Side-chain replacements in a minibinder directed at YceD

The target is the large ribosomal RNA subunit accumulation protein YceD from Betaproteobacteria: MSGPAAVHRLEDPFAFARASGTHSGQAAIAAMPRLQDRLAGNAGYVSFVVRGGQDQRQRPLLELEIAGNLTLRCDRCLAPLGFPLQLHSAVLLAHVGEVPPDDDDPESPEWIEAGQELDLLELVEDEIVLSLPLSVRHDQGKCGDGAGMSRADGQDKPFSRLAALLNPQQTNTD

The starting design is a helical minibinder of 79 residues: RSSGRLRFLYKRARKRLRKQLEDYPDYKDELLDEFDEEYEELLEAAEEFSEEELIRRFIKIYEKFQKEIEEYKEALARQ

This is the structural model for those sequences.
Amino acid sequence: MSGPAAVHRLEDPFAFARASGTHSGQAAIAAMPRLQDRLAGNAGYVSFVVRGGQDQRQRPLLELEIAGNLTLRCDRCLAPLGFPLQLHSAVLLAHVGEVPPDDDDPESPEWIEAGQELDLLELVEDEIVLSLPLSVRHDQGKCGDGAGMSRADGQDKPFSRLAALLNPQQTNTD
Amino acid sequence: RSSGRLRFLYKRARKRLRKQLEDYPDYKDELLDEFDEEYEELLEAAEEFSEEELIRRFIKIYEKFQKEIEEYKEALARQ
């Protein structure tokens, strides 16, 4: 009896971090609503491992590793395209209601609030969403119908519009 | 009324955009200023929307700036 019901909640995440705990699981791709408009199909799972730890200043953190395969949509032909994932990330833990004193600096370390439990599915989804390139394409000539056919615009060079993009100076000093 | 999740997404997205532009410091500063401005405008509307809608709108902002960066890099690669 298999199912997508991997445990996604981490109880007592601060104790988990202090104990240098390890937790692993899978997350169903169909259960991540913010990915769905990027996908050409949502079958399957990603795997994740979360480890508790501390940074160099002894602040509690979680390290997250995510692996799997997504089925994205090719930006050229819209047909399915396999996209391997391998992500590594770290995030600090803060108690509910505590905002780190340097948080108004957008360059300061990222943190999440954690109470008596933490929903790992939301964290995994957020990391995946932010990691995706905006667009992906099959290698040239490998798109769906018409791939490998010469009339797939071998002479149609869109260089006229792209040349205009290449002419401007790219130093943006005011 | 900003959520901690929205703040986390903002800081992480901002660092990803900055990293993509390490070699273009003047464009980076200009783009990040614009990104920060759009985030602040979203926060000003925060009481009108649920957290889920705020996050969805934030992701659209992030995707807009990813598109601008990718087009910029593609243009330079053809030089």

The site has two parts. Helix 1 of the binder, rich in arginine and lysine, lies against an acidic target loop (Asp102 to Glu110) and the target helix bearing Glu122, Asp126, Glu127 and Leu130. Helix 3 meets target Arg34 and the hydrophobic side chains of Val129, Leu130 and Leu134.

All structures and binding effects described here are inferred by computation, not observed. Each mutant is made from, and compared with, the current lead, initially the starting design. Replaced residues belong to the binder, and their contact partners to the target.

1. The first mutant is Arg14→Gln/Ile55→Leu/Lys60→Ala/Tyr62→Ala. Arg14 pairs with Glu107, Ile55 rests on Arg34, Lys60 is free, and Tyr62 lies against Leu130 and hydrogen-bonds to its backbone. The complex is predicted to form far less readily. Leu55 still meets Arg34, but Gln14 and Ala62 make no lasting contact and the binder shifts. Losing both a salt bridge and an aromatic cover for Leu130 probably contributes.

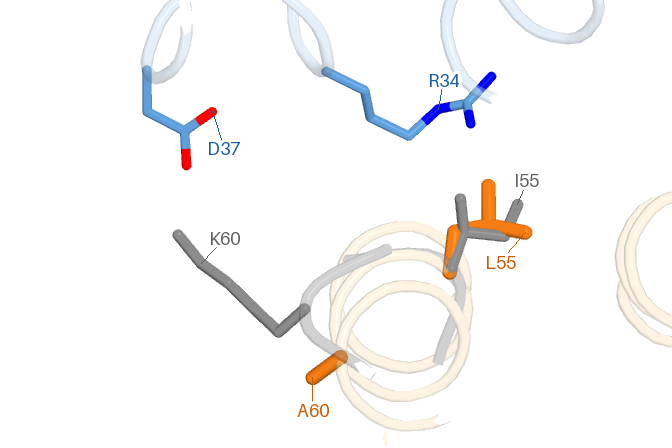
Ile55→Leu/Lys60→Ala near target Arg34 and Asp37, with old side chains gray, new ones orange and target residues blue. Dashes in these pictures mark polar contacts in a single prediction; the text counts only contacts that most of the models share.

2. In Lys15→Glu/Lys67→Gln/Glu70→Gln/Leu76→Thr, the original Lys15 pairs with Glu110 and bonds to the loop backbone, while Lys67 and Glu70 touch Leu134. In the model, these replacements seem to hurt binding greatly. Gln67 keeps its contact, but Glu15 and Gln70 lose theirs. The acidic loop presumably repels a carboxylate at position 15.

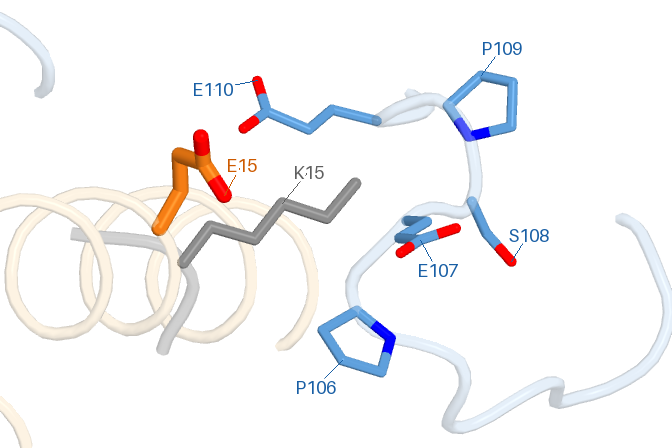
Lys15→Glu beside target residues Pro106 to Glu110.

3. Lys11→Arg/Glu63→Val/Leu76→His/Arg78→Trp alters two contacting residues: Lys11 engages Asp103 and Ser108, and Glu63 lies on Leu134. Predicted binding drops. Arg11 turns to Asp102 and Pro100, Val63 only grazes the target, and binder Arg18 loses its salt bridge as the pose moves. Conserving a charge evidently need not conserve its partners.

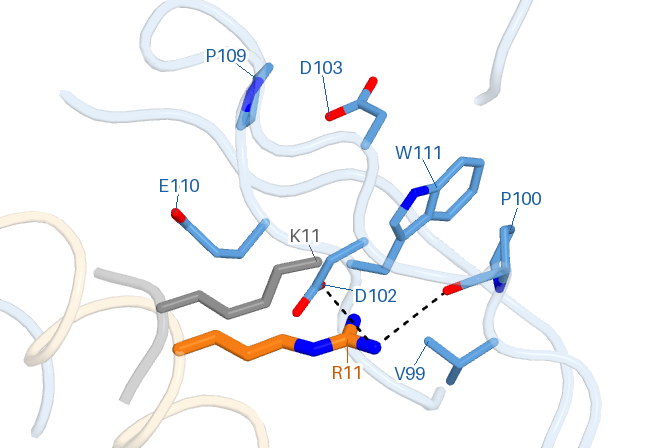
Lys11→Arg near target Pro100, Asp102 and Asp103.

4. Gly4→Arg/Glu22→Val/Glu44→Ala/Glu71→Asp changes four residues that have no regular contact with the target. The complex is expected to form more readily, and this mutant becomes the current lead. Arg4 pairs with Glu113, lies against Gly97 and bonds to the Glu98 backbone. The binder shifts, moving its Phe8 from target Val91, Glu110 and Leu123 to Ala94, Pro100 and Trp111. Arg4 is the likeliest cause, as the only new residue at the interface, although it is not tested alone.

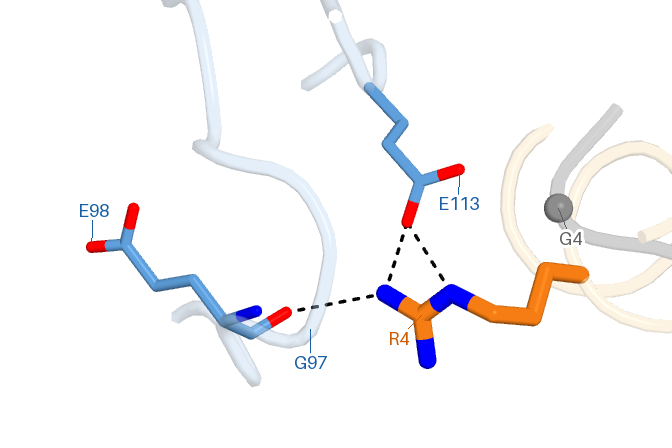
Gly4→Arg with target Gly97, Glu98 and Glu113, the old binder superposed on the new pose.

5. Arg5→Tyr/Ile59→Leu/Gln66→Leu/Arg78→Ile affects both helices. Arg5 bridges Glu122 and Asp126 beside the like-charged Arg34, Ile59 covers Arg34 and Val129, Gln66 bonds to the Leu132 backbone, and Arg78 touches Lys157 and Phe159. The set seems not to matter for predicted binding, and the lead is unchanged. Tyr5 hydrogen-bonds to Arg34 and Asp126, and Leu59 keeps both partners, while positions 66 and 78 largely disengage. Relief of repulsion from Arg34 may offset the lost salt bridges.

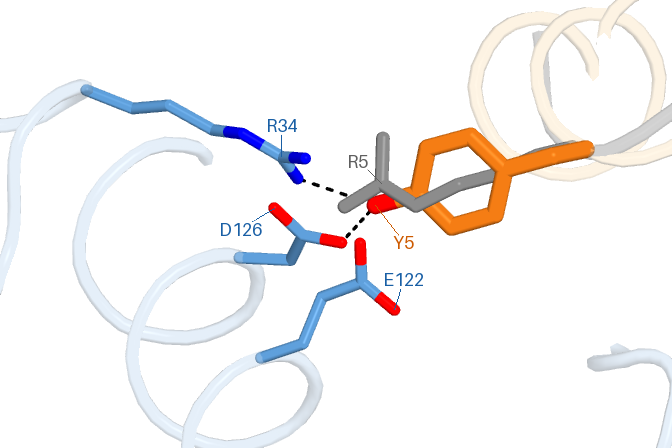
Arg5→Tyr among target Arg34, Glu122 and Asp126.

6. Before Arg4→Gln/Leu9→Ile/Arg12→Lys/Arg78→Lys, Arg4 pairs with Glu113, Leu9 lies on Asp126 and Leu130, Arg12 bridges Glu110 and Glu127, and Arg78 touches Phe159. Computed binding falls. Ile9 keeps its partners, but Gln4 reaches only Glu113, Lys12 pairs only with Glu127, and Lys78 disengages. Binder Phe8 slips back toward Val91. Arginine's broad guanidinium group probably joins several partners more easily than these substitutes do.

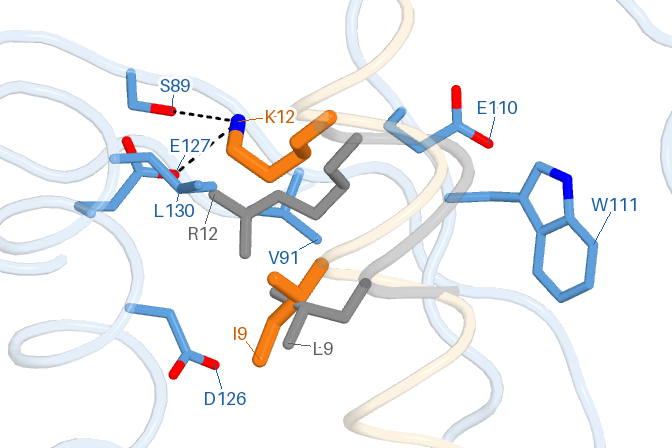
Arg12→Lys/Leu9→Ile near target Glu110, Asp126, Glu127 and Leu130.

7. Arg4→Gly/Val22→Glu/Ala44→Glu/Ala45→Lys restores three starting residues and adds a lysine. Of the four, only Arg4 touches the target, at Gly97, Glu98 and Glu113. The modelled complex forms less readily. None of the new residues makes contact, and binder Phe8 returns to Val91 and Glu110, supporting the inference that Arg4 helps position helix 1.

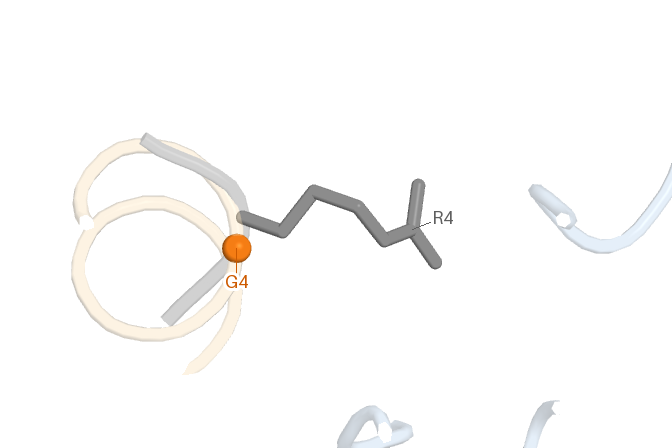
Arg4→Gly, the old binder superposed on the new pose, with no target residue near enough to draw.

8. In Arg12→Glu/Ala13→Leu/Arg18→Ile/Glu70→Pro, the outgoing Arg12 bridges Glu110 and Glu127, Ala13 brushes Leu130, Arg18 holds Asp104, and Glu70 bonds to Leu134 and Ser135. The combination is predicted to hurt binding severely. No reliable pose emerges, so new contacts cannot be assigned. A carboxylate between two target glutamates and a proline within helix 3 are both plausible liabilities.

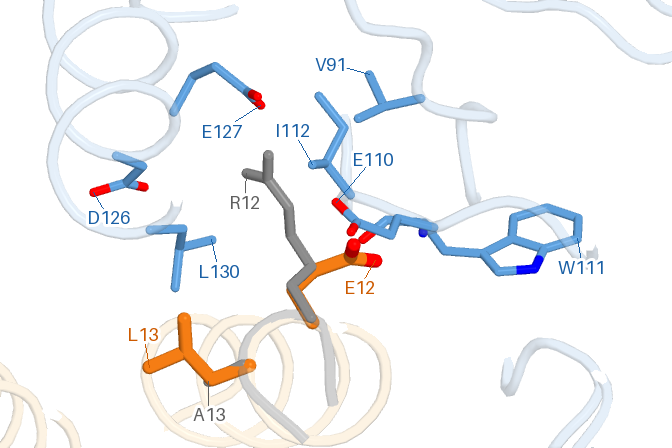
Arg12→Glu/Ala13→Leu superposed on the earlier design's pose, near target Glu110, Glu127 and Leu130.

9. Arg5→Glu/Arg12→Tyr/Lys15→Leu/Arg16→Lys concerns the basic face of helix 1. Arg5 pairs with Glu122 and Asp126, Lys15 bonds to Asp105 and Ser108, and Arg12 and Arg16 each bridge Glu110 and Glu127. Predicted binding drops steeply. Glu5 gains Arg34 but sits beside Glu122, Tyr12 spreads over Val91, Leu123 and Leu130, Leu15 rests on Pro109, and Lys16 pairs only with Glu127. The added packing apparently cannot repay so much lost positive charge.

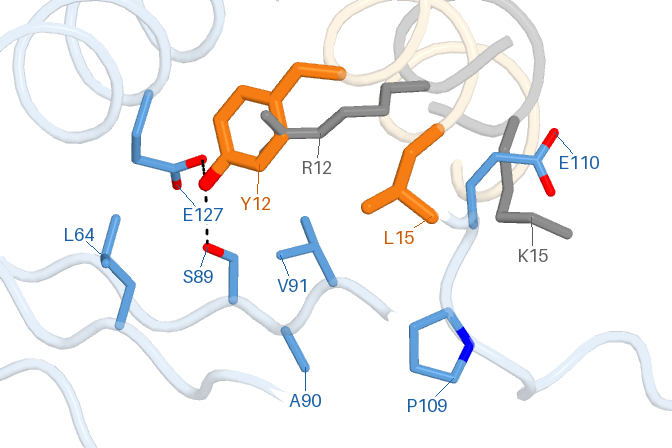
Arg12→Tyr/Lys15→Leu near target Val91, Pro109, Glu110 and Glu127.

10. Arg5→Lys/Ala13→Gln/Lys67→Arg/Glu74→Ile replaces the partner of Glu122 and Asp126 at position 5, along with residues touching Leu130, Leu134 and, faintly, Arg137. The complex is computed to form much less readily. Gln13 lies on Leu130 and Arg67 gains Asp75, but Lys5 loses Asp126 while remaining near Arg34. Binder Gln66 and Glu70 also lose hydrogen bonds to the target backbone. These scattered changes only partly explain so large an effect.

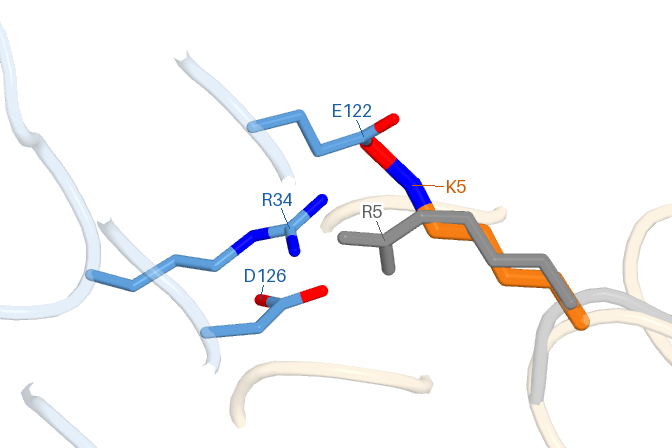
Arg5→Lys among target Arg34, Glu122 and Asp126.

11. Arg12→Phe/Arg16→Lys/Ile55→Gln/Tyr62→Gln exchanges both arginines bridging Glu110 and Glu127, the isoleucine on Arg34 and the tyrosine on Leu130. This seems to do great harm to modelled binding. Phe12 settles on Val91 and Leu130, Lys16 keeps Glu127, and Gln55 bonds to Arg34. However, neither position 12 nor 16 now pairs with Glu110, and Gln62 lacks the ring and its backbone hydrogen bond, so both helices probably suffer.

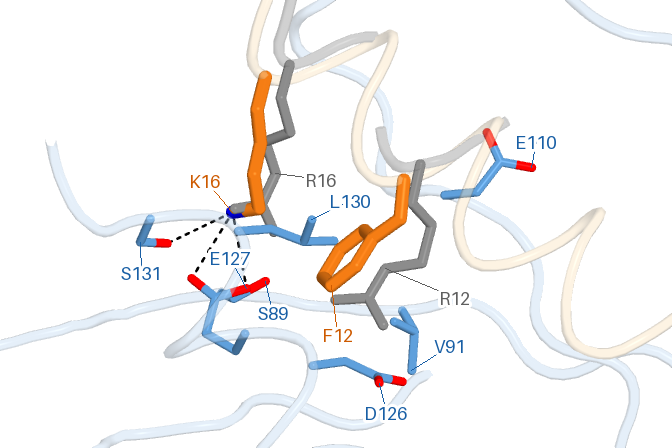
Arg12→Phe/Arg16→Lys near target Val91, Glu110, Glu127 and Leu130.

12. In Arg4→Gln/Phe8→His/Arg16→Tyr/Ile59→Gln, the original Arg4 pairs with Glu113, Phe8 nestles among Ala94, Pro100, Trp111 and Ile112, Arg16 bridges Glu110 and Glu127, and Ile59 covers Arg34 and Val129. Binding is expected to decline. Gln59 keeps its partners and adds a hydrogen bond, but Gln4 and Tyr16 form no salt bridges, and His8 packs against Ile112 alone. A looser grip by helix 1 is the probable cause.

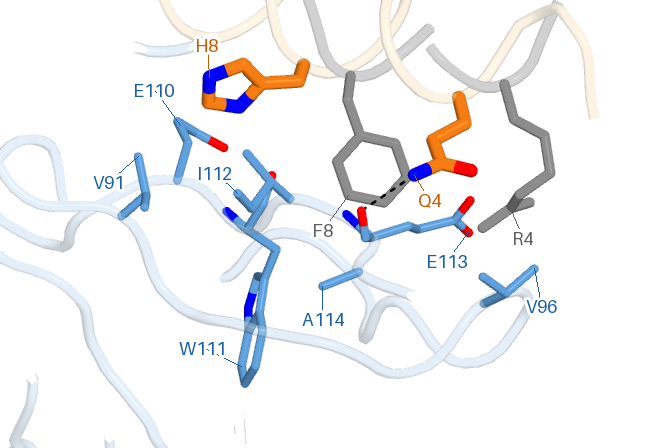
Phe8→His/Arg4→Gln near target Trp111, Ile112 and Glu113.

13. Arg4→Lys/Arg12→His/Ile59→Glu/Arg78→Phe changes the residues that meet Glu113, the Glu110 and Glu127 pair, Arg34 and Phe159, respectively. The predicted complex forms far less readily. Lys4 keeps Glu113 but not the Glu98 backbone, His12 loses both salt bridges, and Phe78 disengages. Glu59 does pair with Arg34, so the damage may lie mainly in helix 1, which shifts.

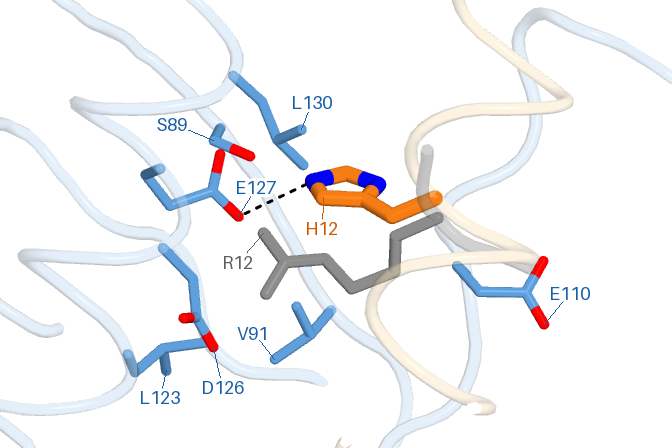
Arg12→His near target Glu110, Glu127 and Leu130.

14. Arg4→Glu/Phe8→Tyr/Arg12→Ala/Arg18→Glu removes the arginines engaging Glu113, Glu110, Glu127 and Asp104, and alters the ring beside Pro100 and Trp111. Together they seem to matter little for computed binding, and the lead stands. Ala12 and Glu18 scarcely reach the target, and Glu4 rests on Val96 and Glu113. In a shifted pose, Tyr8 bonds to Glu127, while binder Arg5 and Arg7 gain salt bridges to Glu125 and Glu113. This rearrangement may compensate, though the contacts do not fully account for the tolerance.

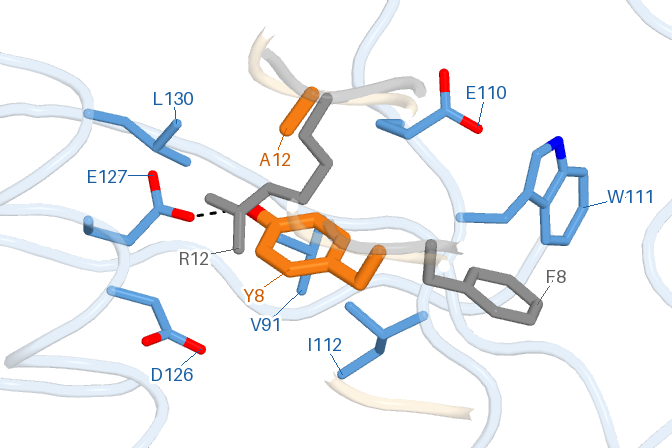
Phe8→Tyr/Arg12→Ala near target Val91, Glu110, Ile112 and Glu127.

15. Before Arg12→Lys/Arg14→Tyr/Tyr62→Phe/Glu70→Trp, Arg12 bridges Glu110 and Glu127, Arg14 pairs with Asp104, Tyr62 bonds to the Leu130 backbone, and Glu70 bonds to Leu134 and Ser135. Modelled binding drops. Lys12 loses Glu110 and Tyr14 makes no contact, while Phe62 and Trp70 lie on Leu130 and Leu134 without hydrogen bonds. Packing alone appears not to replace these polar links.

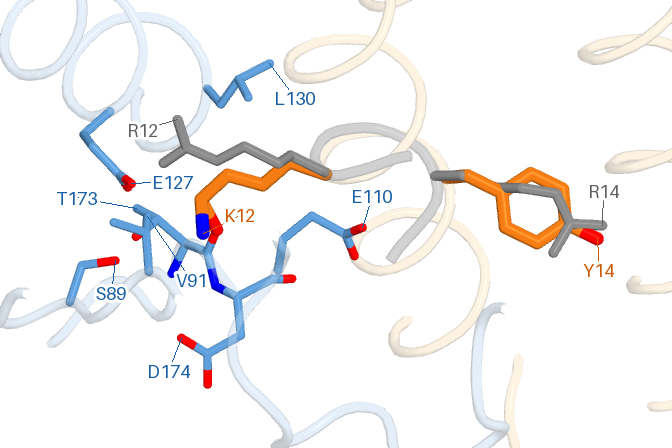
Arg12→Lys/Arg14→Tyr with target Glu110, Glu127 and Leu130.

16. Glu47→Asp/Ile59→Asp/Tyr62→Trp/Glu63→Ile centres on helix 3. Glu47 is free, Ile59 covers Arg34 and Val129, Tyr62 holds Leu130, and Glu63 touches Leu134. The complex is predicted to form more readily, making this mutant the current lead. Asp59 pairs with Arg34, Trp62 covers Leu130 and bonds to the Val129 backbone, and Ile63 spans Arg38 and Leu134. Matching charge and hydrophobic packing plausibly act together, but no replacement is isolated, and Glu59 also reached Arg34 in the far poorer mutant 13.

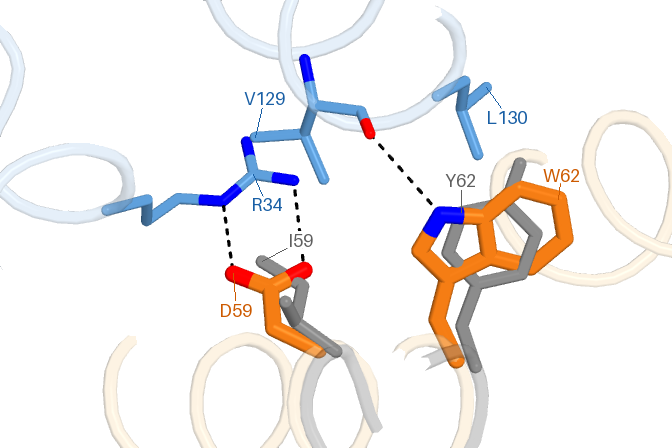
Tyr62→Trp/Ile59→Asp against target Arg34, Val129 and Leu130.

17. In Lys11→Leu/Arg18→Glu/Ala44→Gly/Asp71→Glu, the outgoing Lys11 and Arg18 pair with Asp102 and Asp104, and the other two make no contact. The replacements seem not to affect predicted binding, and are not carried forward. Glu18 only skims the loop, but Leu11 rests on Pro100, and binder Lys15 gains packing on Pro106 and Glu110. These two salt bridges, perhaps weakened by exposure to water, appear dispensable.

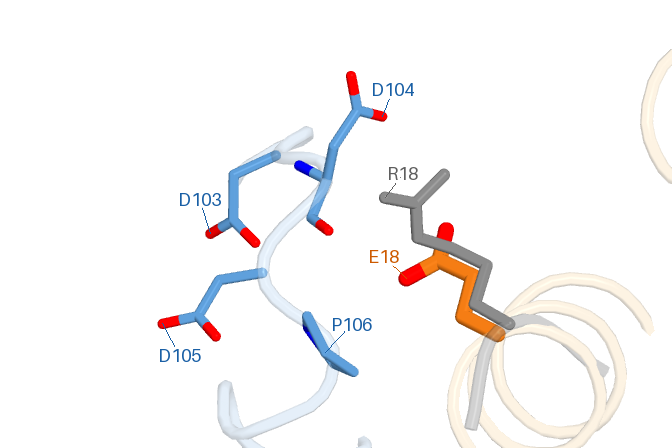
Arg18→Glu beside target residues Asp103 to Pro106.

18. Arg4→Gly/Asp59→Ile/Trp62→Tyr/Ile63→Glu restores starting residues at the positions now meeting Glu113, Arg34, Leu130 and Leu134, respectively. Computed binding falls. Gly4 hardly reaches Glu113, Ile59 touches only Val129, Tyr62 bonds to Leu130 again, and Glu63 loses Arg38. Binder Phe8 once more returns toward Val91. The result suggests that these four positions matter collectively, without dividing the credit.

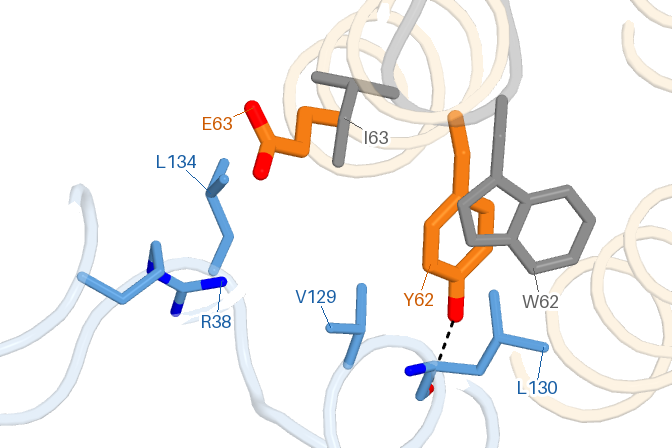
Trp62→Tyr/Ile63→Glu near target Arg38, Val129, Leu130 and Leu134.

The best design overall is mutant 16, which also carries the replacements of mutant 4. It is predicted to bind far better than the starting design, with a confidently modelled interface: RSSRRLRFLYKRARKRLRKQLVDYPDYKDELLDEFDEEYEELLAAADEFSEEELIRRFDKIWIKFQKEIEDYKEALARQ

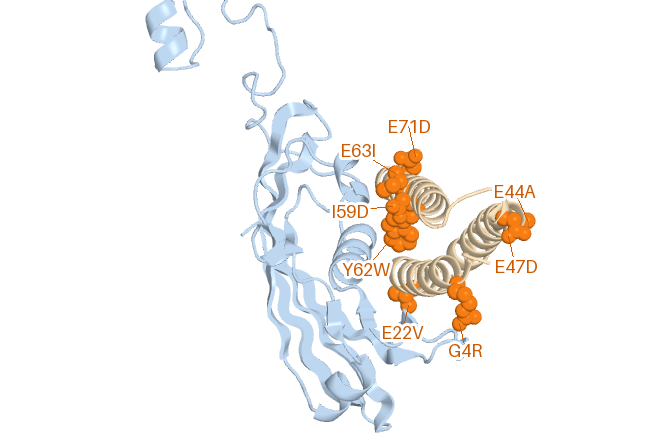
The whole final complex, with the target pale blue, the binder pale orange and side chains differing from the start as orange spheres.

On helix 1, the predictions favor basic side chains facing the target's acids: Arg4 at Glu113, Arg12 and Arg16 between Glu110 and Glu127, and Lys15 on the loop. Position 8 is best served by an aromatic ring, with Phe8 lying against target Pro100, Trp111 and Ile112. Arg5 suits Glu122 and Asp126, although tyrosine appears tolerated, and positions 11 and 18 seem permissive. Arg4 and Arg12 are given up without predicted cost only in the rearranged mutant carrying Tyr8.

On helix 3, the predictions favor a short acidic side chain at 59 for Arg34, a large aromatic hydrogen-bond donor at 62 for Val129 and Leu130, isoleucine at 63 for Leu134, and glutamate at 70 for Ser135. They disfavor acids at binder positions 12 and 15, lysine in place of the bridging arginines, small or non-aromatic residues at 62, and proline within the helix. Because every mutant combines several replacements, these preferences remain inferences from groups of changes.